The target is an anti-sigma factor antagonist from Spirochaetia: MQIEVRNLERASILNLKGRLDLEHVARLSESVMEALNRSQKYIVLNMIDVTDISSTGIGRILQLSRECESRGAALALSDPSAVVEYVLDLARLKDIFQIYASDQEALEKLQR

The starting binder is a nanobody, numbered sequentially rather than by an antibody scheme: EVQLVESGGGLVQAGGSLRLSCVASGINIRSSILAWYRQPPGNERDWVATIVEGLTNYADSVKGRFTVSRDNAKNTLYLQMNSLEPEDTATYYCWDVRRRIWGQGTLVTVSS

Backbone model:
């Protein structure tokens, strides 16, 4: 999994590419924690290029969302790929995440 | 080959309890996204509960009465059903979300 980071004034957009599974969740955690250590208040995980998501990947995103909240920040998902949409929908987990159609929508909703 | 085999169904009086089991083979349930569904007689399959890593989620109709859990050593998913009502009468299925594999089902009948 590759992560491309775009830092804005108060937000970081993390473009996730590839598989979000046991072997790659540490990379995600490191990138989110780096954004939090930079005092970012909004973290957006762009998932348009996520090719697979495992139970470990889902659990890690939940942990990171709670970590963001504990630091006064917020985490959202944007532009979920077909596989991410499928897994979250069939698992009935879409209501536990903040999910938006685009990075822009996510930023607008989180900055309210 | 992945297989899911449910057991533990039967006839129980309203207010009673049952524990269903789903034994998995060909997969490791610790790293799986697993769900329970049920199909009441003459109706479609309804979602009951999902378990993924440290997260559980429940349908509103069973929340507080049903508990999903797993025993990784036995590669087994459980559904503890308490305070059963006649409306809980259904065939209960174990479901692997990512692989789209169903078990054969186990029938639960709750008598008034």

All structures and outcomes here are computed predictions, plausible but not confirmed by measurement.

In the starting binder, which serves as the first reference, Ile33 of CDR1 rests against target Ser55 and Ile58, and Leu55 of CDR2 against target Leu62 and Ile96. After Ile33Arg and Leu55Ala, does the binder hold the target more or less avidly?

Less avidly, the prediction suggests, so neither swap is kept. The variant cannot be placed reliably on the target, leaving its contacts unknown. Adding a charge at one nonpolar contact and trimming another could each be costly.

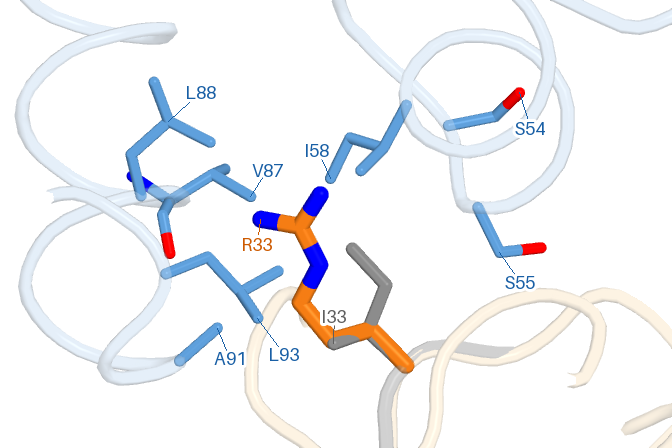
Ile33Arg laid onto the earlier design's pose near target Ser55, Ile58 and Ala91, with the old side chain gray, the new one orange and target residues blue. Dashes in these pictures mark polar contacts in a single prediction; a bond that most other predictions lack is treated as absent in the text.

Binder Ser32, in CDR1, only grazes target Ser55. Is my colleague right that the Ser32Pro variant should bind more poorly than the reference?

No, predicted binding is comparable, and the reference stands. Proline also just brushes Ser55, while binder Thr50 gains contact with target Leu93 and binder Arg98 with target Val87. Position 32 may be too peripheral for this swap to matter.

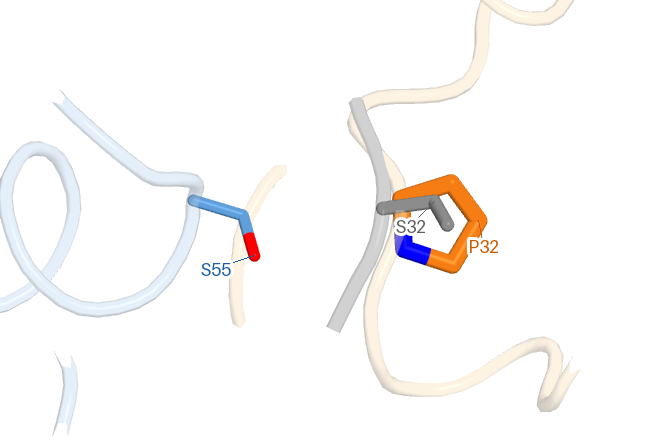
Ser32Pro beside target Ser55.

Binder Arg100, in CDR3, lies against target Tyr86 and hydrogen-bonds to it. How does Arg100Gln change affinity?

It raises predicted affinity, and this variant becomes the reference. Glutamine keeps the hydrogen bond without the packing against Tyr86, and binder Trp95 now meets target Leu90. A shorter, neutral side chain may let CDR3 settle more comfortably on this largely nonpolar stretch of helix.

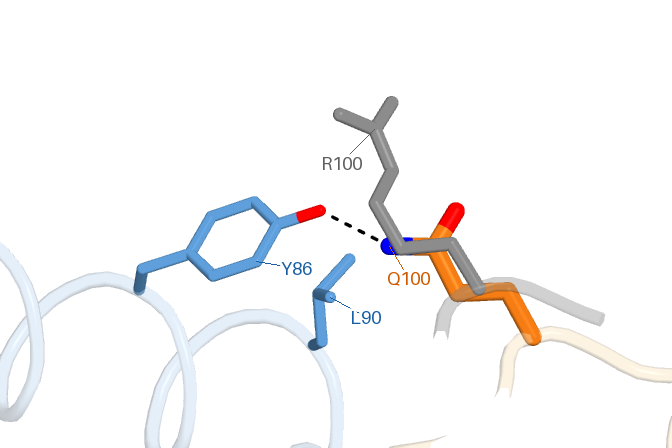
Arg100Gln with target Tyr86 and Leu90.

Binder Thr50, in CDR2, hydrogen-bonds to the backbone of target Ala91 and nestles against Ala91 and Leu93. After Thr50Leu, is binding more or less avid?

Far less avid, according to the model, so threonine stays. No dependable bound arrangement emerges. Leucine has no hydroxyl to offer the target backbone, and its extra bulk probably fits badly in so close a contact.

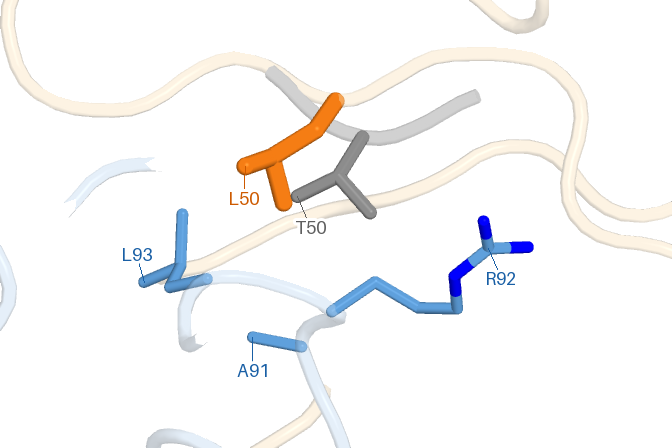
Thr50Leu with target Ala91, Arg92 and Leu93.

Binder Arg98, in CDR3, forms a salt bridge with target Asp52 and a hydrogen bond to the backbone of target Ile53. My colleague expects Arg98Gln to weaken binding. Do you agree?

Yes, predicted binding is weaker, and the swap is dropped. Glutamine preserves the backbone bond but not the salt bridge. Binder Ser32 and Ile33 gain contacts with target Ser55 and Ile58 respectively, while binder Asn57 loses its hydrogen bond to target Asp95. The missing positive charge opposite Asp52 is the likeliest cause.

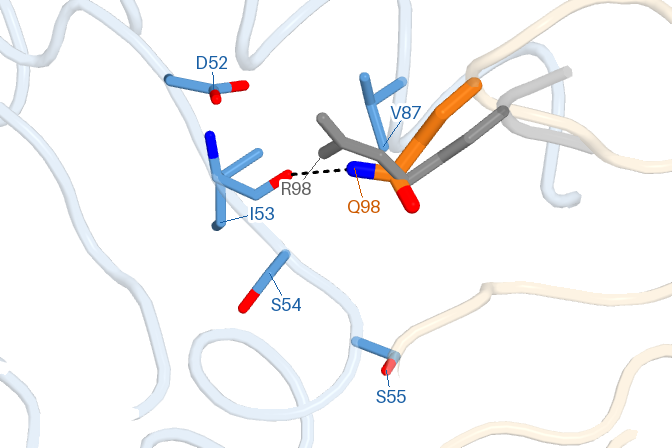
Arg98Gln with target Asp52, Ile53 and Val87.

Next to that salt-bridging Arg98, binder Val97 sits against target Leu90 and Ala91. What do Val97Phe and Arg98Ser together do to affinity?

They lower it in the prediction, and the reference is retained. Phenylalanine lies against target Val87 and Leu90, but serine finds no lasting partner. Losing both of arginine's polar links could explain the decline, although the ring's own effect cannot be separated out.

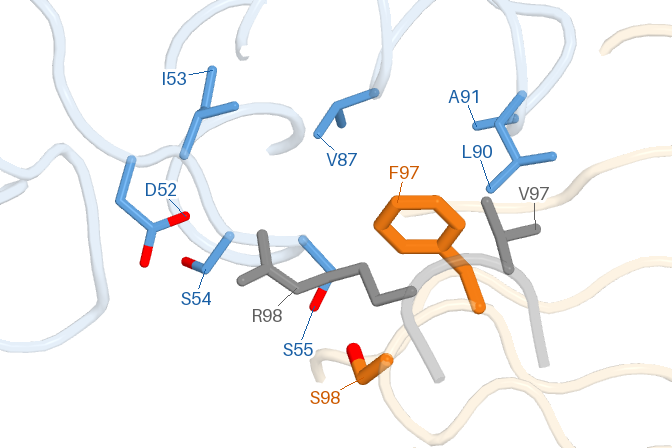
Val97Phe and Arg98Ser with target Asp52, Ile53, Val87 and Leu90.

In the current reference, binder Ile33 leans on target Ser55. After Ile33Ala alone, does the binder bind more or less avidly?

Much less avidly, the model suggests, so isoleucine remains. The variant has no trustworthy placement on the target. Cutting the side chain back to a methyl group probably leaves a gap in the interface.

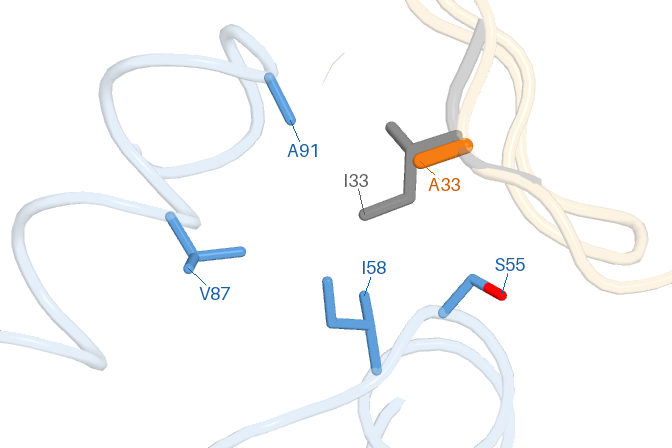
Ile33Ala with target Ser55, Ile58, Val87 and Ala91.

Arg98Lys replaces the binder arginine that engages target Asp52 and the Ile53 backbone. Is it true, as my colleague thinks, that this variant should bind more poorly?

No, the two are predicted to bind about equally, and the reference keeps arginine. Lysine makes both the salt bridge and the backbone hydrogen bond, and binder Ile33 picks up target Ile58. Set beside the glutamine result, this suggests that positive charge matters more here than arginine's particular shape.

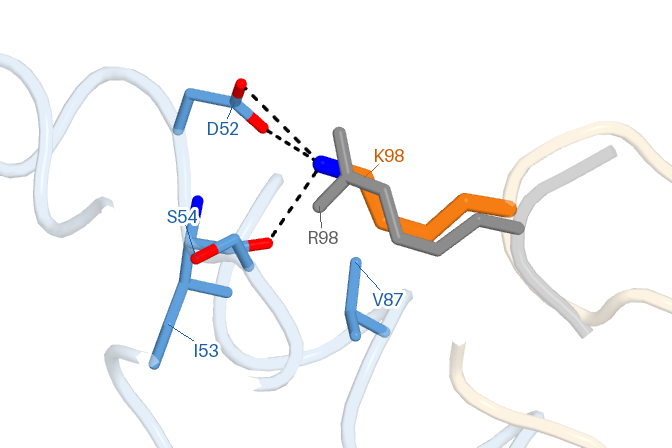
Arg98Lys with target Asp52 and Ile53.

Binder Leu55, in CDR2, touches the nonpolar target residues Leu62, Leu93 and Ile96. How does Leu55Phe affect affinity?

Predicted affinity rises greatly, making this the new reference. The ring keeps Leu62 and trades the other two for target Gln63 and Arg66. Binder Arg98 also gains contact with target Val87, and binder Gln100 with target Leu90. A broad, flat ring probably covers this helix face better, since even glutamine and arginine offer nonpolar stems to lie on.

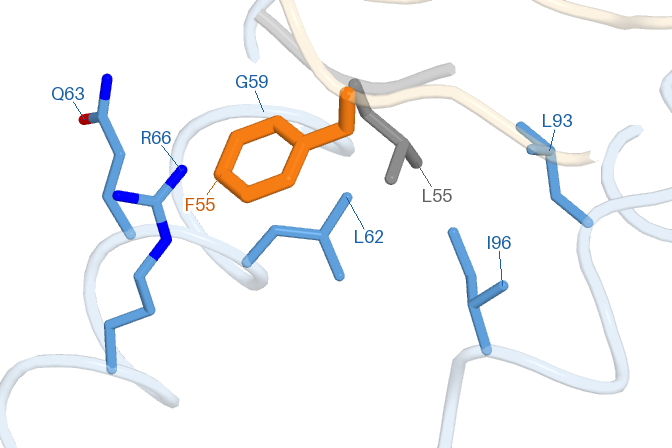
Leu55Phe with target Leu62, Gln63, Arg66, Leu93 and Ile96.

Binder Val52, in CDR2, contacts target Ser55, Ile58 and Leu93, while binder Phe55 covers target Leu62, Gln63 and Arg66. After Val52Ile and Phe55Gln, is the target held more or less avidly?

Far less avidly, by prediction, and both swaps are discarded. Isoleucine keeps valine's partners. Glutamine touches Leu62 and hydrogen-bonds to Arg66, while binder Glu53 slips off target Ser55 and Thr56. A hydrogen bond seems a poor substitute for the ring's surface, though crowding by isoleucine may contribute.

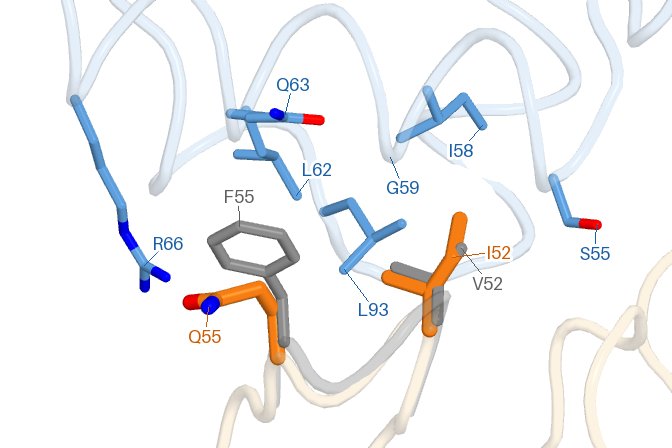
Val52Ile and Phe55Gln with target Ser55, Ile58, Leu62 and Arg66.

My colleague suspects that Ile33Thr, at the binder residue resting on target Ser55, gives poorer binding than the reference. What is your opinion?

The prediction sides with your colleague, so the swap is not adopted. Threonine hydrogen-bonds to Ser55 through both backbone and side chain, while binder Glu53 loses its contact with that serine. As with alanine, the smaller side chain probably gives up nonpolar bulk, which the new bonds do not repay.

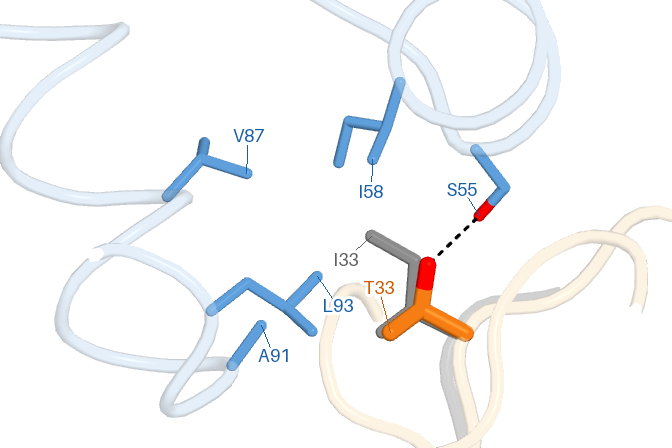
Ile33Thr with target Ser55, Ile58 and Ala91.

In CDR3, binder Arg98 engages target Asp52, Ile53 and Val87, and binder Gln100 bonds to target Tyr86 and touches Leu90. How do Arg98Phe and Gln100Tyr change affinity?

They are predicted to lower it, leaving the reference in place. Tyrosine reproduces glutamine's contacts. Phenylalanine lies against target Ser54 and Val87 but makes neither the salt bridge nor the backbone bond. That fits a preference for positive charge at position 98, although the pair does not isolate it.

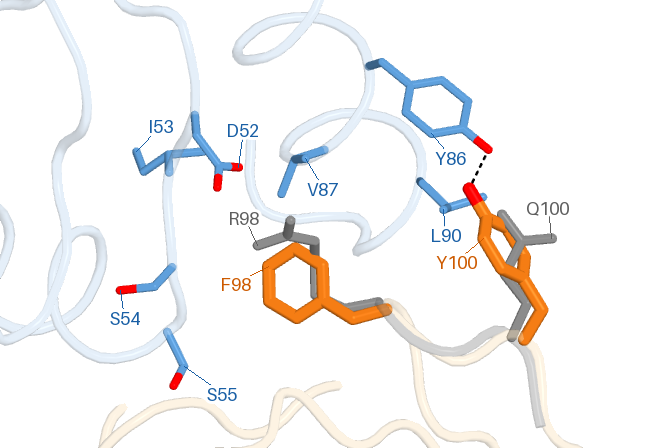
Arg98Phe and Gln100Tyr with target Asp52, Ser54, Tyr86, Val87 and Leu90.

In CDR2, binder Glu53 lies along target Ser55, Thr56 and Gly59. Binder Asn57 hydrogen-bonds to target Asp95 and the Arg92 backbone, and touches Ile96. After Glu53Ile and Asn57Val, is binding more or less avid?

Much less avid in the model, so neither is carried forward. Isoleucine touches Thr56 and bonds to Ser55 through its backbone, while valine meets target Leu93 and Ile96 without asparagine's hydrogen bonds. Binder Ser31, Val52 and Arg98 lose contacts too. Nonpolar side chains seem ill suited to at least one of the two sites.

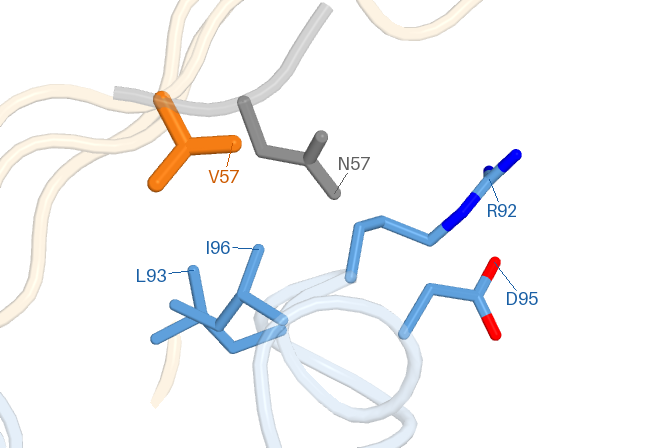
Asn57Val with target Arg92, Leu93, Asp95 and Ile96.

Ile33Leu alters the binder's contact with target Ser55, and Phe55Asp replaces its ring over target Leu62, Gln63 and Arg66. Should a variant with both bind more poorly, as my colleague believes?

Yes, predicted binding is far weaker, and the reference holds. Leucine touches target Ser55 and Ala91, while aspartate touches Leu62 and forms a salt bridge with Arg66. That charge pair probably cannot replace the ring's coverage, though the altered branching at position 33 may also cost something.

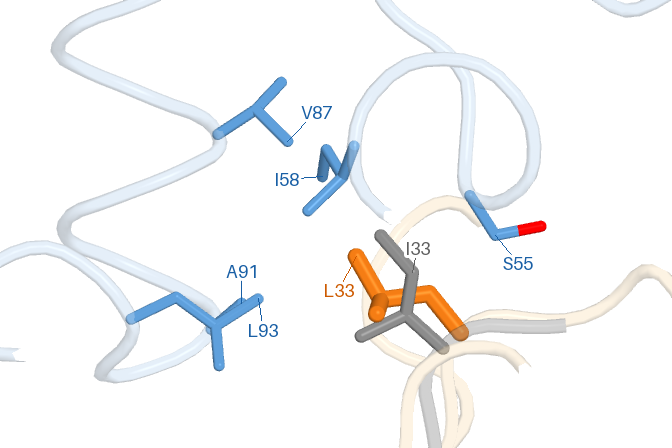
Ile33Leu with target Ser55, Ile58 and Ala91.

Binder Ser32 skims target Ser55, and binder Asn57 bonds to target Arg92 and Asp95 while touching Ile96. What happens to affinity with Ser32Lys and Asn57Ser?

Computed affinity falls sharply, and the pair is set aside. Lysine stays at the margin, and the new serine only grazes target Arg92, Leu93 and Ile96. Serine is probably too short to make asparagine's hydrogen bonds. The earlier tolerance of proline at 32 also points toward position 57, without clearing lysine.

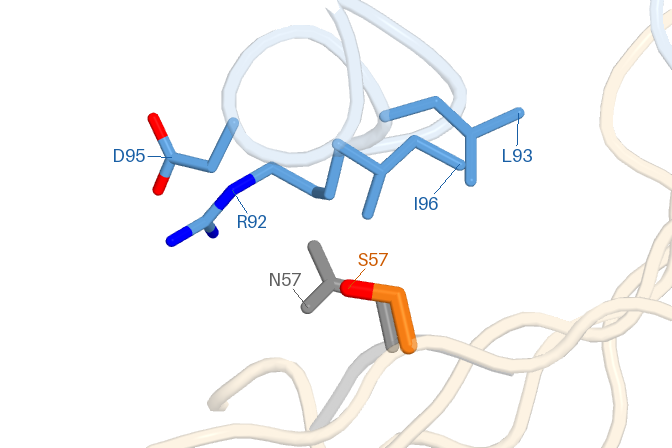
Asn57Ser with target Arg92, Leu93, Asp95 and Ile96.

Binder Glu53 rests on target Ser55, Thr56 and Gly59, while its CDR2 neighbor Gly54 has no consistent partner. After Glu53Gln and Gly54Glu, does the binder bind more or less avidly?

More avidly, the prediction says, and this variant takes over as the reference. Gln53 keeps the packing and adds a hydrogen bond to target Ser55, although binder Ser31 loses its backbone bond there. Glu54 lies against target Gln63 and hydrogen-bonds to it. Either swap, or both, may help by extending polar contact along the helix.

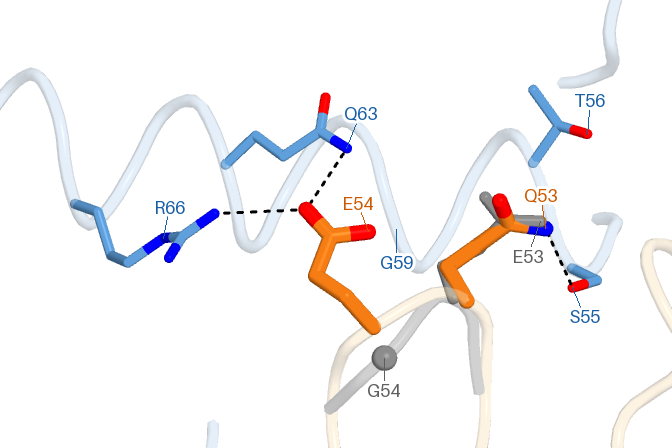
Glu53Gln and Gly54Glu with target Ser55, Thr56, Gly59 and Gln63.

Binder Phe55 now spans target Gly59, Leu62, Gln63 and Arg66, and binder Val97 meets target Leu90 and Ala91. Is my colleague right to expect poorer binding from Phe55Val with Val97Leu?

Yes, modelled binding is much poorer, so the reference is unchanged. Leu97 keeps the same partners, but Val55 reaches only target Leu62 and Ile96. Binder Glu54 lets go of target Gln63, and binder Arg98 of target Val87. Lost coverage of the helix is the likelier cause, though neither swap is tested alone.

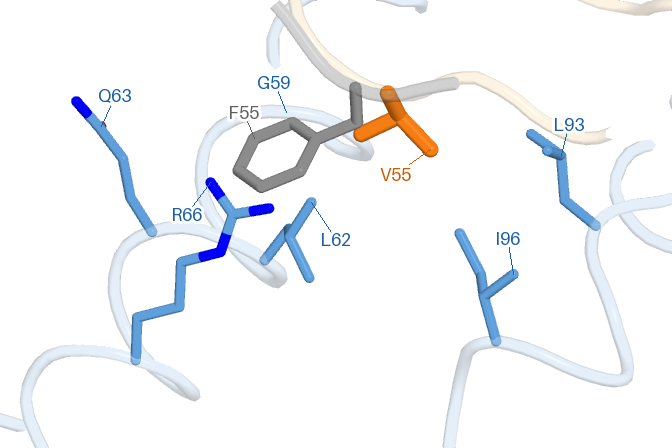
Phe55Val with target Leu62, Gln63, Arg66 and Ile96.

Binder Ser31, in CDR1, now scarcely reaches target Ser55, while binder Glu54 touches and bonds to target Gln63. How do Ser31Tyr and Glu54Gln change affinity?

They leave predicted affinity about the same and are not taken up. Tyr31 bonds to Ser55 through its backbone, and Gln54 makes no persistent contact. The gain may offset the loss, or the bond to Gln63 may simply matter little.

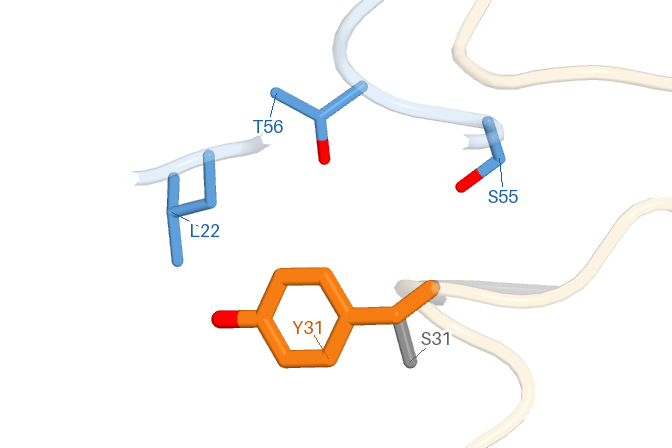
Ser31Tyr with target Leu22, Ser55 and Thr56.

Which design comes out best overall?

The one carrying Glu53Gln, Gly54Glu, Leu55Phe and Arg100Gln has a confidently modelled interface and is predicted to bind far better than the start: EVQLVESGGGLVQAGGSLRLSCVASGINIRSSILAWYRQPPGNERDWVATIVQEFTNYADSVKGRFTVSRDNAKNTLYLQMNSLEPEDTATYYCWDVRRQIWGQGTLVTVSS

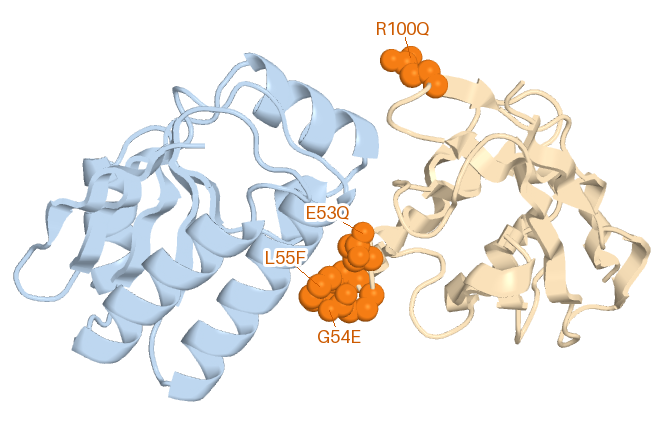
The whole final complex, with the target pale blue, the binder pale orange and the side chains that differ from the start as orange spheres.

What does this target want from a binder?

The predictions favor an interface carried mainly by CDR2 and CDR3. In CDR2, they favor an aromatic ring at binder position 55, spread over target Leu62, Gln63 and Arg66. Nearby, binder Thr50 and Asn57 supply compact polar groups that reach the target backbone at Ala91 and Arg92, and Val52 supplies nonpolar packing. Binder Gln53 and Glu54 are favored as a pair, though the glutamate may be dispensable.

In CDR3, the predictions favor arginine or lysine at 98, opposite target Asp52, and glutamine over arginine at 100, beside target Tyr86. Binder Trp95 and Val97 cover target Leu90. In CDR1, isoleucine is preferred at 33, while 31 and 32 look more tolerant.

They disfavor shrinking binder Ile33, putting leucine at 50 and removing the charge at 98. On the evidence of paired swaps, they also disfavor replacing binder Asn57 or giving up the ring at 55. A new hydrogen bond or salt bridge is no assurance of better predicted binding when it comes at the expense of nonpolar surface that already fits.